Interviewer: The target is chorismate mutase from Candidatus Marinimicrobia: MDRIKEIRKAIDSIDTDLLKLLNDRAQLAIELGEIKNELGLAIYDPTREREIIKMMLSKNDGPLDNQAVVGLFQRIIDESRRVEKFSVSSDKNITAKNKQRESK

The starting antibody Fv, numbered sequentially along its heavy (H:) and light (L:) chains, is: VH: EVKLVESGGGLVQPGGSLKLSCATSGFDFGFHTMYWVRQNSEKRLEWVAFIMASGRVKFYADIVKGRFTISRDNAKNTLYLQMSRLKSEDTAMYYCTRFELRLDPDLGVLGYLVDWGQGTLVTVSA VL: DIQMTQTTSSLSASLGDRVTISCRASQDIKRSLNWYQQKPDGTVKLLIFYSNNLHSGVPSRFSGSGSGTDYSLTISNLEQEDIATYFCQQARSFRTTFGGGTKLEIL

Co-folded model of the target and the binder:
Amino acid sequence: MDRIKEIRKAIDSIDTDLLKLLNDRAQLAIELGEIKNELGLAIYDPTREREIIKMMLSKNDGPLDNQAVVGLFQRIIDESRRVEKFSVSSDKNITAKNKQRESK
Amino acid sequence: EVKLVESGGGLVQPGGSLKLSCATSGFDFGFHTMYWVRQNSEKRLEWVAFIMASGRVKFYADIVKGRFTISRDNAKNTLYLQMSRLKSEDTAMYYCTRFELRLDPDLGVLGYLVDWGQGTLVTVSA
Amino acid sequence: DIQMTQTTSSLSASLGDRVTISCRASQDIKRSLNWYQQKPDGTVKLLIFYSNNLHSGVPSRFSGSGSGTDYSLTISNLEQEDIATYFCQQARSFRTTFGGGTKLEIL
């Protein structure tokens, strides 16, 4: 009973650190999206996305198998693309009427 | 209530070193990007460095790069700035600040320095 | 880096007056412009974010406006506590920059 509780606390700590790393990555994606907008570059970069996956597979020593690593990193990359679009999306201009609405 | 308390400032000769600390409370420190911002004798504000929530991603203003190191201890809710090879132009009030970042579907990226400490004075005098 | 300019470094006004403080960016910052108040004791507070959004607890006599490169802070019905220096800041980049400040004195 106490060992299960200790293990769950350790997992909670790891999950908290994972969330911080993912949000740091997202903040970098925001900056990257701004740079791409200034340079007229597309957000979707399938060559770079494949390079990321290939590098993670080359470093994977388990216990996650390669299929799990691909699935996880593909999801991270997909969400990163969504975040990048906030810096460059023309949809921001279309929704300009809602700029009077405050949000914290 | 949110508190940011800087310490570690003082008088130092050119080429010297100081380490600044910022003790924080009243917010979830480990989830916020933090900035050091300084104000010189002409009252101009400039960012010095920022560090993202994990503590692994750090950026520096060009004029301090290679001389200053920002760090954080999320277990102690404390931000640090290690300053080395200090120059007279580093003389300033150094503020610890909390950065708030939000993605708004209508407005886009919203970022601002929502909380500021009282500052700690660094004087570099030959 | 994006340069922020506040051409008026000092401004004098009377209690009850309406004042406007200007800020100009060297390029379009897409309304990513914030305003800060620094009291004489050195205390700094956020007033306005994203050009015209009032931060929580800031009196409604403060307002912001502008887009592109030109922005302003307006203070209506000046009060004694408004004696301060006001700074604009671009947040279009995480490499954020500030205007030189406008010191407000009340006669």

Designer: All structures and outcomes here are computed predictions, not measurements.

Interviewer: What's the verdict on threonine in place of both H:Phe59 and H:Asp104?

Designer: Unfavorable: weaker predicted binding. H:Phe59, in CDR-H2, rests against the target's Leu28; the smaller threonine loses that hydrophobic contact, and the pose shifts. Position H:104 only grazes target Phe86 either way. The starting design stays the current lead.

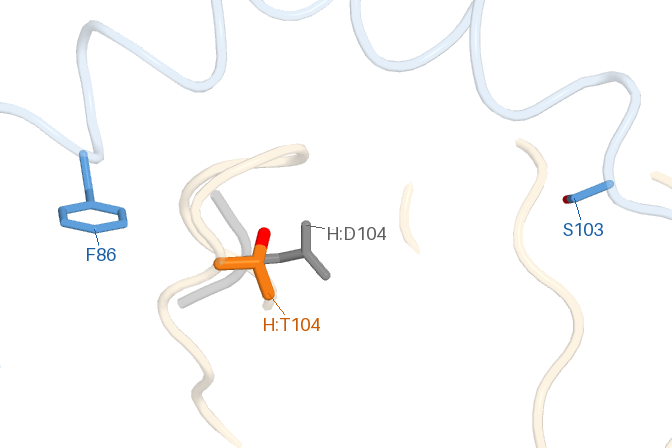
Threonine in place of H:Asp104 near Phe86, with old side chain gray, new orange and target residues blue. Dashes in these pictures mark polar contacts in a single prediction; the text counts only contacts that most of the models share.

Interviewer: How do methionine in place of H:Phe59 and glutamine in place of H:Arg102 affect the favorability of binding?

Designer: It is predicted to go down. Methionine is hydrophobic yet also loses Leu28, suggesting the ring's shape matters. Neither residue at H:102 holds a contact.

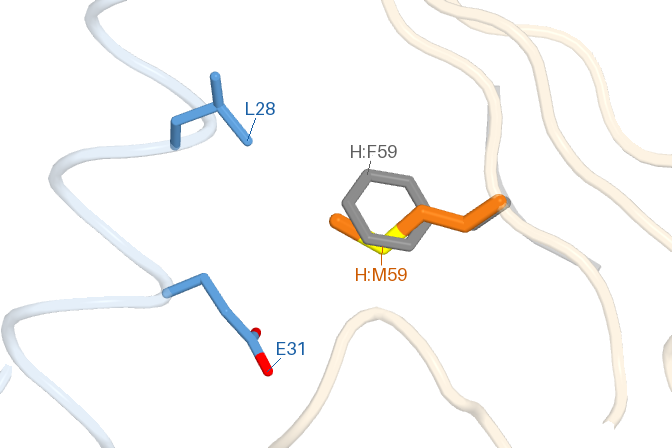
Methionine in place of H:Phe59, with target Leu28 and Glu31.

Interviewer: Should valine in place of H:Gly108, with glutamine in place of H:Leu110, enhance or reduce affinity?

Designer: It's expected to reduce it sharply. Glycine brushes Phe86, whereas valine brushes Ser90 and Ile94; H:110 stays out of contact. The pose shifts and H:Leu103 loses Val83, so perhaps these CDR-H3 residues shape the loop.

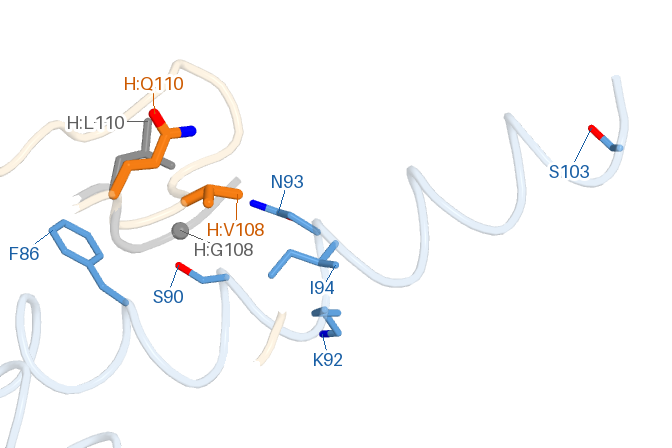
Valine and glutamine in place of H:Gly108 and H:Leu110, with target Phe86, Ser90 and Ile94.

Interviewer: What about lysine in place of H:Arg102 and glycine in place of H:Asp106?

Designer: No real change in predicted binding. H:102 remains without a partner, and glycine gives up only glancing contact with target Lys92 and Thr95. The current lead is still the starting design.

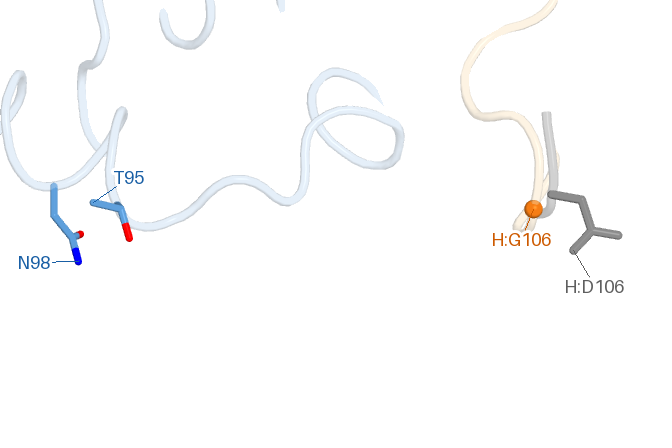
Glycine in place of H:Asp106, with target Thr95 and Asn98.

Interviewer: How does binding respond to arginine in place of H:Ala53 and serine in place of H:Asp104?

Designer: Its computed favorability goes up. Arginine keeps alanine's contact with Lys20 and backbone hydrogen bond to Asp24. It adds a salt bridge to Asp24, packing on Asn23, and hydrogen bonds to Gln27 and the Asn23 backbone. That reach probably helps, though the serine, still grazing Phe86, may contribute. Both mutations carry forward.

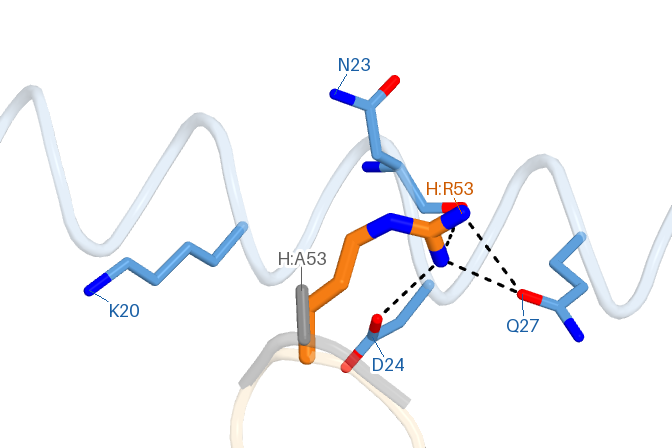
Arginine in place of H:Ala53, with target Lys20, Asn23, Asp24 and Gln27.

Interviewer: Is lysine in place of H:Arg53, with histidine in place of L:Arg92, enhancing or reducing?

Designer: Strongly reducing, by prediction. The complex can't be placed reliably, so new contacts are unknown. Lysine lacks arginine's broad hydrogen-bonding group, and histidine removes a positive charge beside Glu34; either could matter.

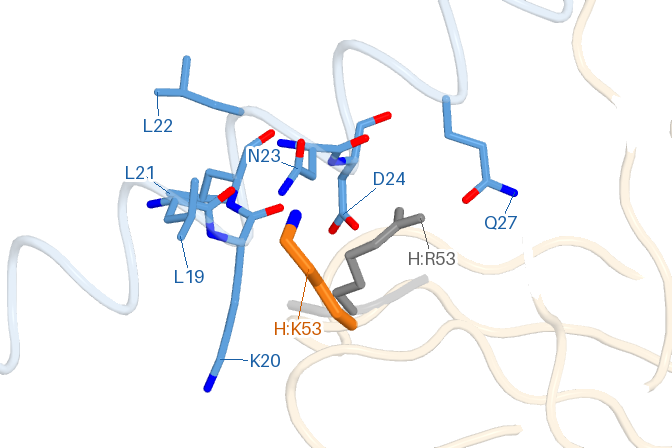
Lysine in place of H:Arg53, overlaid on the earlier pose, with target Asn23, Asp24 and Gln27.

Interviewer: What's the verdict on lysine in place of H:Gly111 and arginine in place of L:Ser32?

Designer: Favorable: stronger predicted binding. Neither original residue holds a contact. Now H:Lys111 forms a salt bridge with Glu31, and L:Arg32, in CDR-L1, pairs with Glu34 and Asp91. The pose shifts, and L:Arg92 also pairs with Glu34. Positive charge appears to suit this acidic patch, and this becomes the current lead.

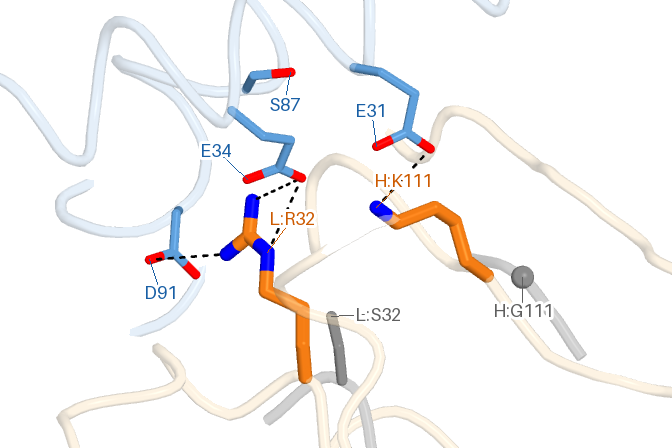
Arginine and lysine in place of L:Ser32 and H:Gly111, with target Glu31, Glu34 and Asp91.

Interviewer: How do isoleucine in place of H:Phe31 and tyrosine in place of H:Leu101 affect favorability?

Designer: It goes down in the model. Isoleucine loses the CDR-H1 ring's packing against Thr16, Leu19 and Lys20. Tyrosine keeps Gln27 but trades hydrophobic Ile30 for a hydrogen bond to Glu31. The pose shifts, and H:Thr33 loses its bond to Gln27.

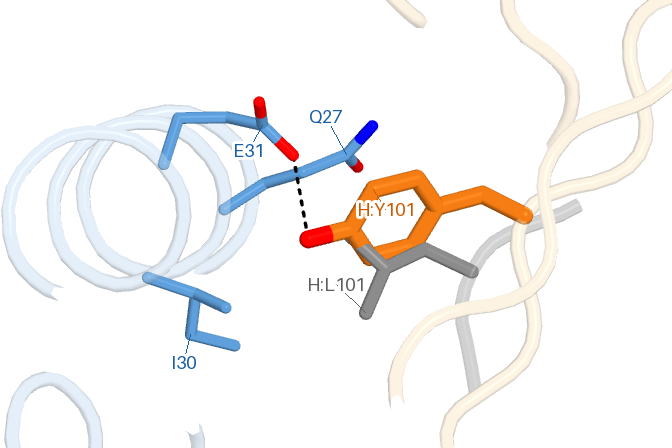
Tyrosine in place of H:Leu101, with target Gln27, Ile30 and Glu31.

Interviewer: What is expected from leucine in place of H:Phe31 and glycine in place of H:Thr33?

Designer: Reduced affinity is expected. Leucine also fails to cover phenylalanine's patch, and glycine has no hydroxyl to offer Gln27. H:Arg53 loses its hydrogen bonds to Gln27 and Asn23 too.

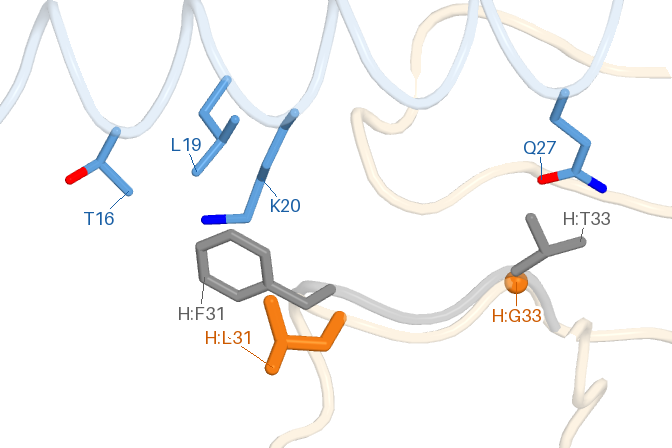
Leucine and glycine in place of H:Phe31 and H:Thr33, with target Thr16, Leu19, Lys20 and Gln27.

Interviewer: And the verdict on tyrosine in place of H:Arg53 and valine in place of H:Ser104?

Designer: Favorable: binding is predicted to strengthen. Tyrosine gives up arginine's salt bridge and side-chain hydrogen bonds but lies against Lys20, Asn23 and Gln27, keeping the backbone bond to Asp24. Covering this helix may matter more than charge, though valine, which just skims Phe86, could share the credit. Elsewhere, L:Ser93 gains a hydrogen bond to Glu31 while H:Lys111 loses its salt bridge. This is now the current lead.

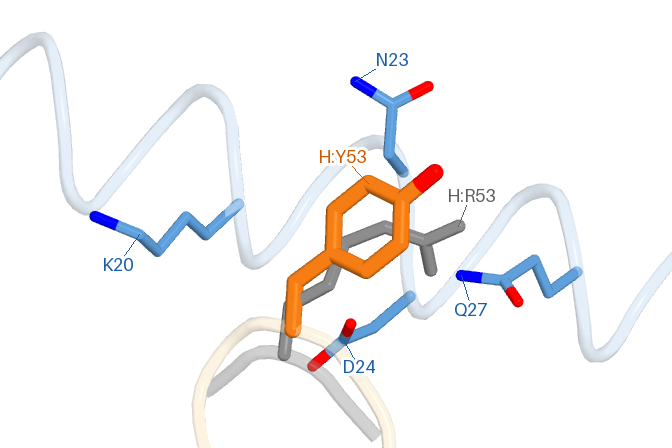
Tyrosine in place of H:Arg53, with target Lys20, Asn23, Asp24 and Gln27.

Interviewer: How do histidine in place of L:Lys30 and lysine in place of L:Arg92 affect favorability?

Designer: It is essentially unaffected in the prediction. Histidine drops only faint contacts with Asn37 and Asp91. L:Lys92 keeps the Glu34 salt bridge and adds Glu38, but L:Arg32 loses Glu34, possibly cancelling the gain. Neither mutation is kept.

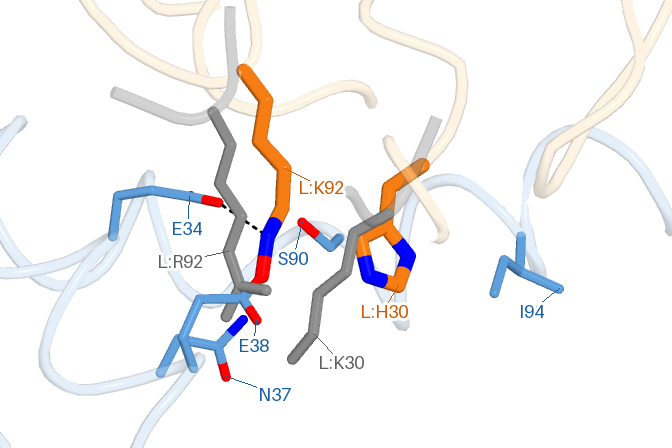
Lysine and histidine in place of L:Arg92 and L:Lys30, with target Glu34, Asn37 and Glu38.

Interviewer: Would aspartate in place of H:Phe99, with alanine in place of H:Pro105, raise or lower affinity?

Designer: It's expected to lower it. Aspartate loses a light touch on Gln27, and alanine grazes Phe86 as proline does. The contacts don't explain this result; the ring and the rigid proline may support CDR-H3.

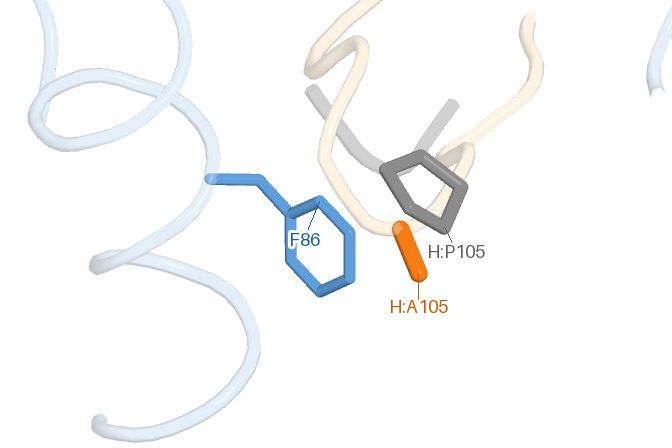
Alanine in place of H:Pro105, with target Phe86.

Interviewer: What's the verdict on isoleucine in place of H:Val104 and arginine in place of H:Asp106?

Designer: Indifferent: predicted binding is about the same. Isoleucine still skims Phe86, and H:106 swaps a marginal contact with Ile94 for one with Ser90. Even reversing the charge seems to matter little at this fringe. The current lead stands.

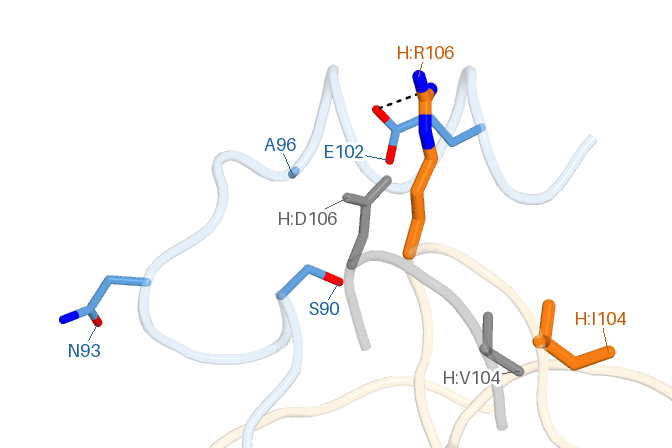
Arginine and isoleucine in place of H:Asp106 and H:Val104, with target Ser90 and Asn93.

Interviewer: How does favorability change with alanine in place of H:Tyr53 and lysine in place of H:Leu103?

Designer: It is computed to fall. Alanine retains Lys20 and the Asp24 backbone bond but can't reach Asn23 or Gln27. Lysine keeps Phe86 but loses Val83, and its charge probably suits that hydrophobic patch poorly.

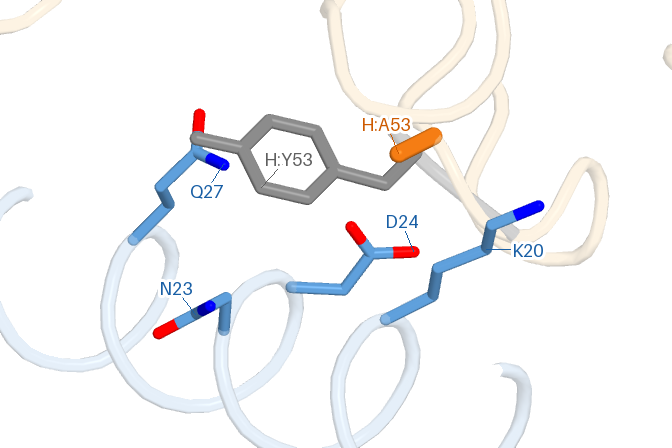
Alanine in place of H:Tyr53, with target Lys20, Asn23, Asp24 and Gln27.

Interviewer: Is arginine in place of H:Ser54, with histidine in place of H:Arg102, enhancing or reducing?

Designer: It's expected to be greatly reducing. H:Arg54 keeps Leu21 and the backbone bond to Asp24, and gains a salt bridge with Asp17. But serine's side-chain hydrogen bond to Asp24 goes, as does H:Val57's contact there. That may be the cost, although an indirect effect of the histidine, which holds no contact, remains possible.

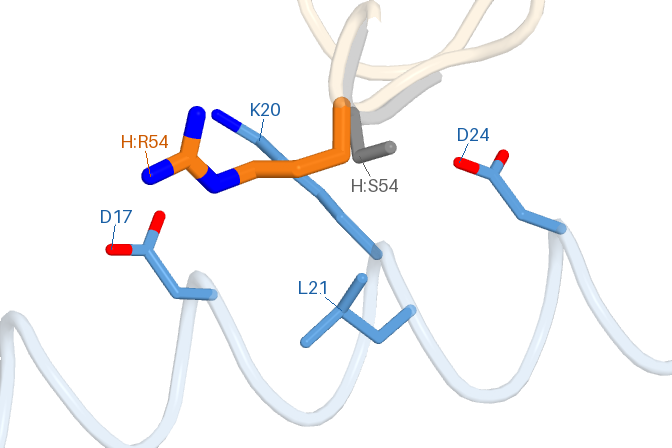
Arginine in place of H:Ser54, with target Asp17, Leu21 and Asp24.

Interviewer: Which design comes out best?

Designer: The one carrying H:Tyr53, H:Val104, H:Lys111 and L:Arg32. It has a confidently modelled interface and far better predicted binding than the start: VH: EVKLVESGGGLVQPGGSLKLSCATSGFDFGFHTMYWVRQNSEKRLEWVAFIMYSGRVKFYADIVKGRFTISRDNAKNTLYLQMSRLKSEDTAMYYCTRFELRLVPDLGVLKYLVDWGQGTLVTVSA VL: DIQMTQTTSSLSASLGDRVTISCRASQDIKRRLNWYQQKPDGTVKLLIFYSNNLHSGVPSRFSGSGSGTDYSLTISNLEQEDIATYFCQQARSFRTTFGGGTKLEIL

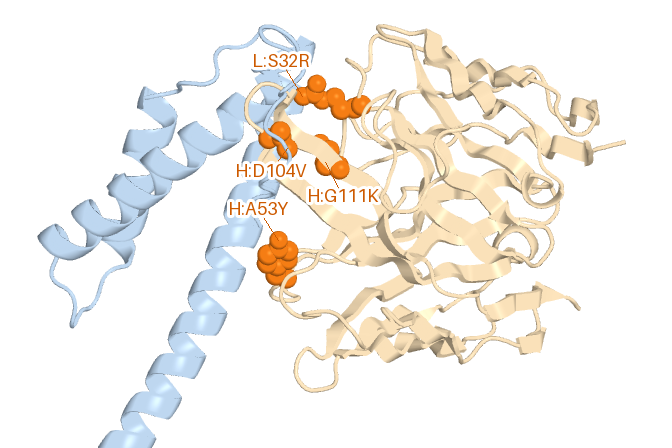
The final complex, target pale blue and binder pale orange, with side chains that differ from the start as orange spheres.

Interviewer: What does this target want from a binder?

Designer: The predictions favor aromatic rings against its helical face: H:Phe31 on Thr16, Leu19 and Lys20, H:Tyr53 across Lys20, Asn23 and Gln27, and H:Phe59 on Leu28, alongside H:Met52 and H:Val57. They favor small hydroxyl side chains at H:33 and H:54, bonding to Gln27 and Asp24. Hydrophobic H:Leu101, H:Leu103 and H:Val109 cover Ile30, Val83 and Phe86. Positive residues at L:32 and L:92 suit Glu34, while L:Ser93 and L:Phe94 engage Glu31.

Since every round pairs mutations, individual effects are inferred. Still, the predictions argue against replacing those rings with aliphatic residues, charging H:103, enlarging H:54, or disturbing likely CDR-H3 supports such as H:Phe99, H:Pro105, H:Gly108 and H:Leu110.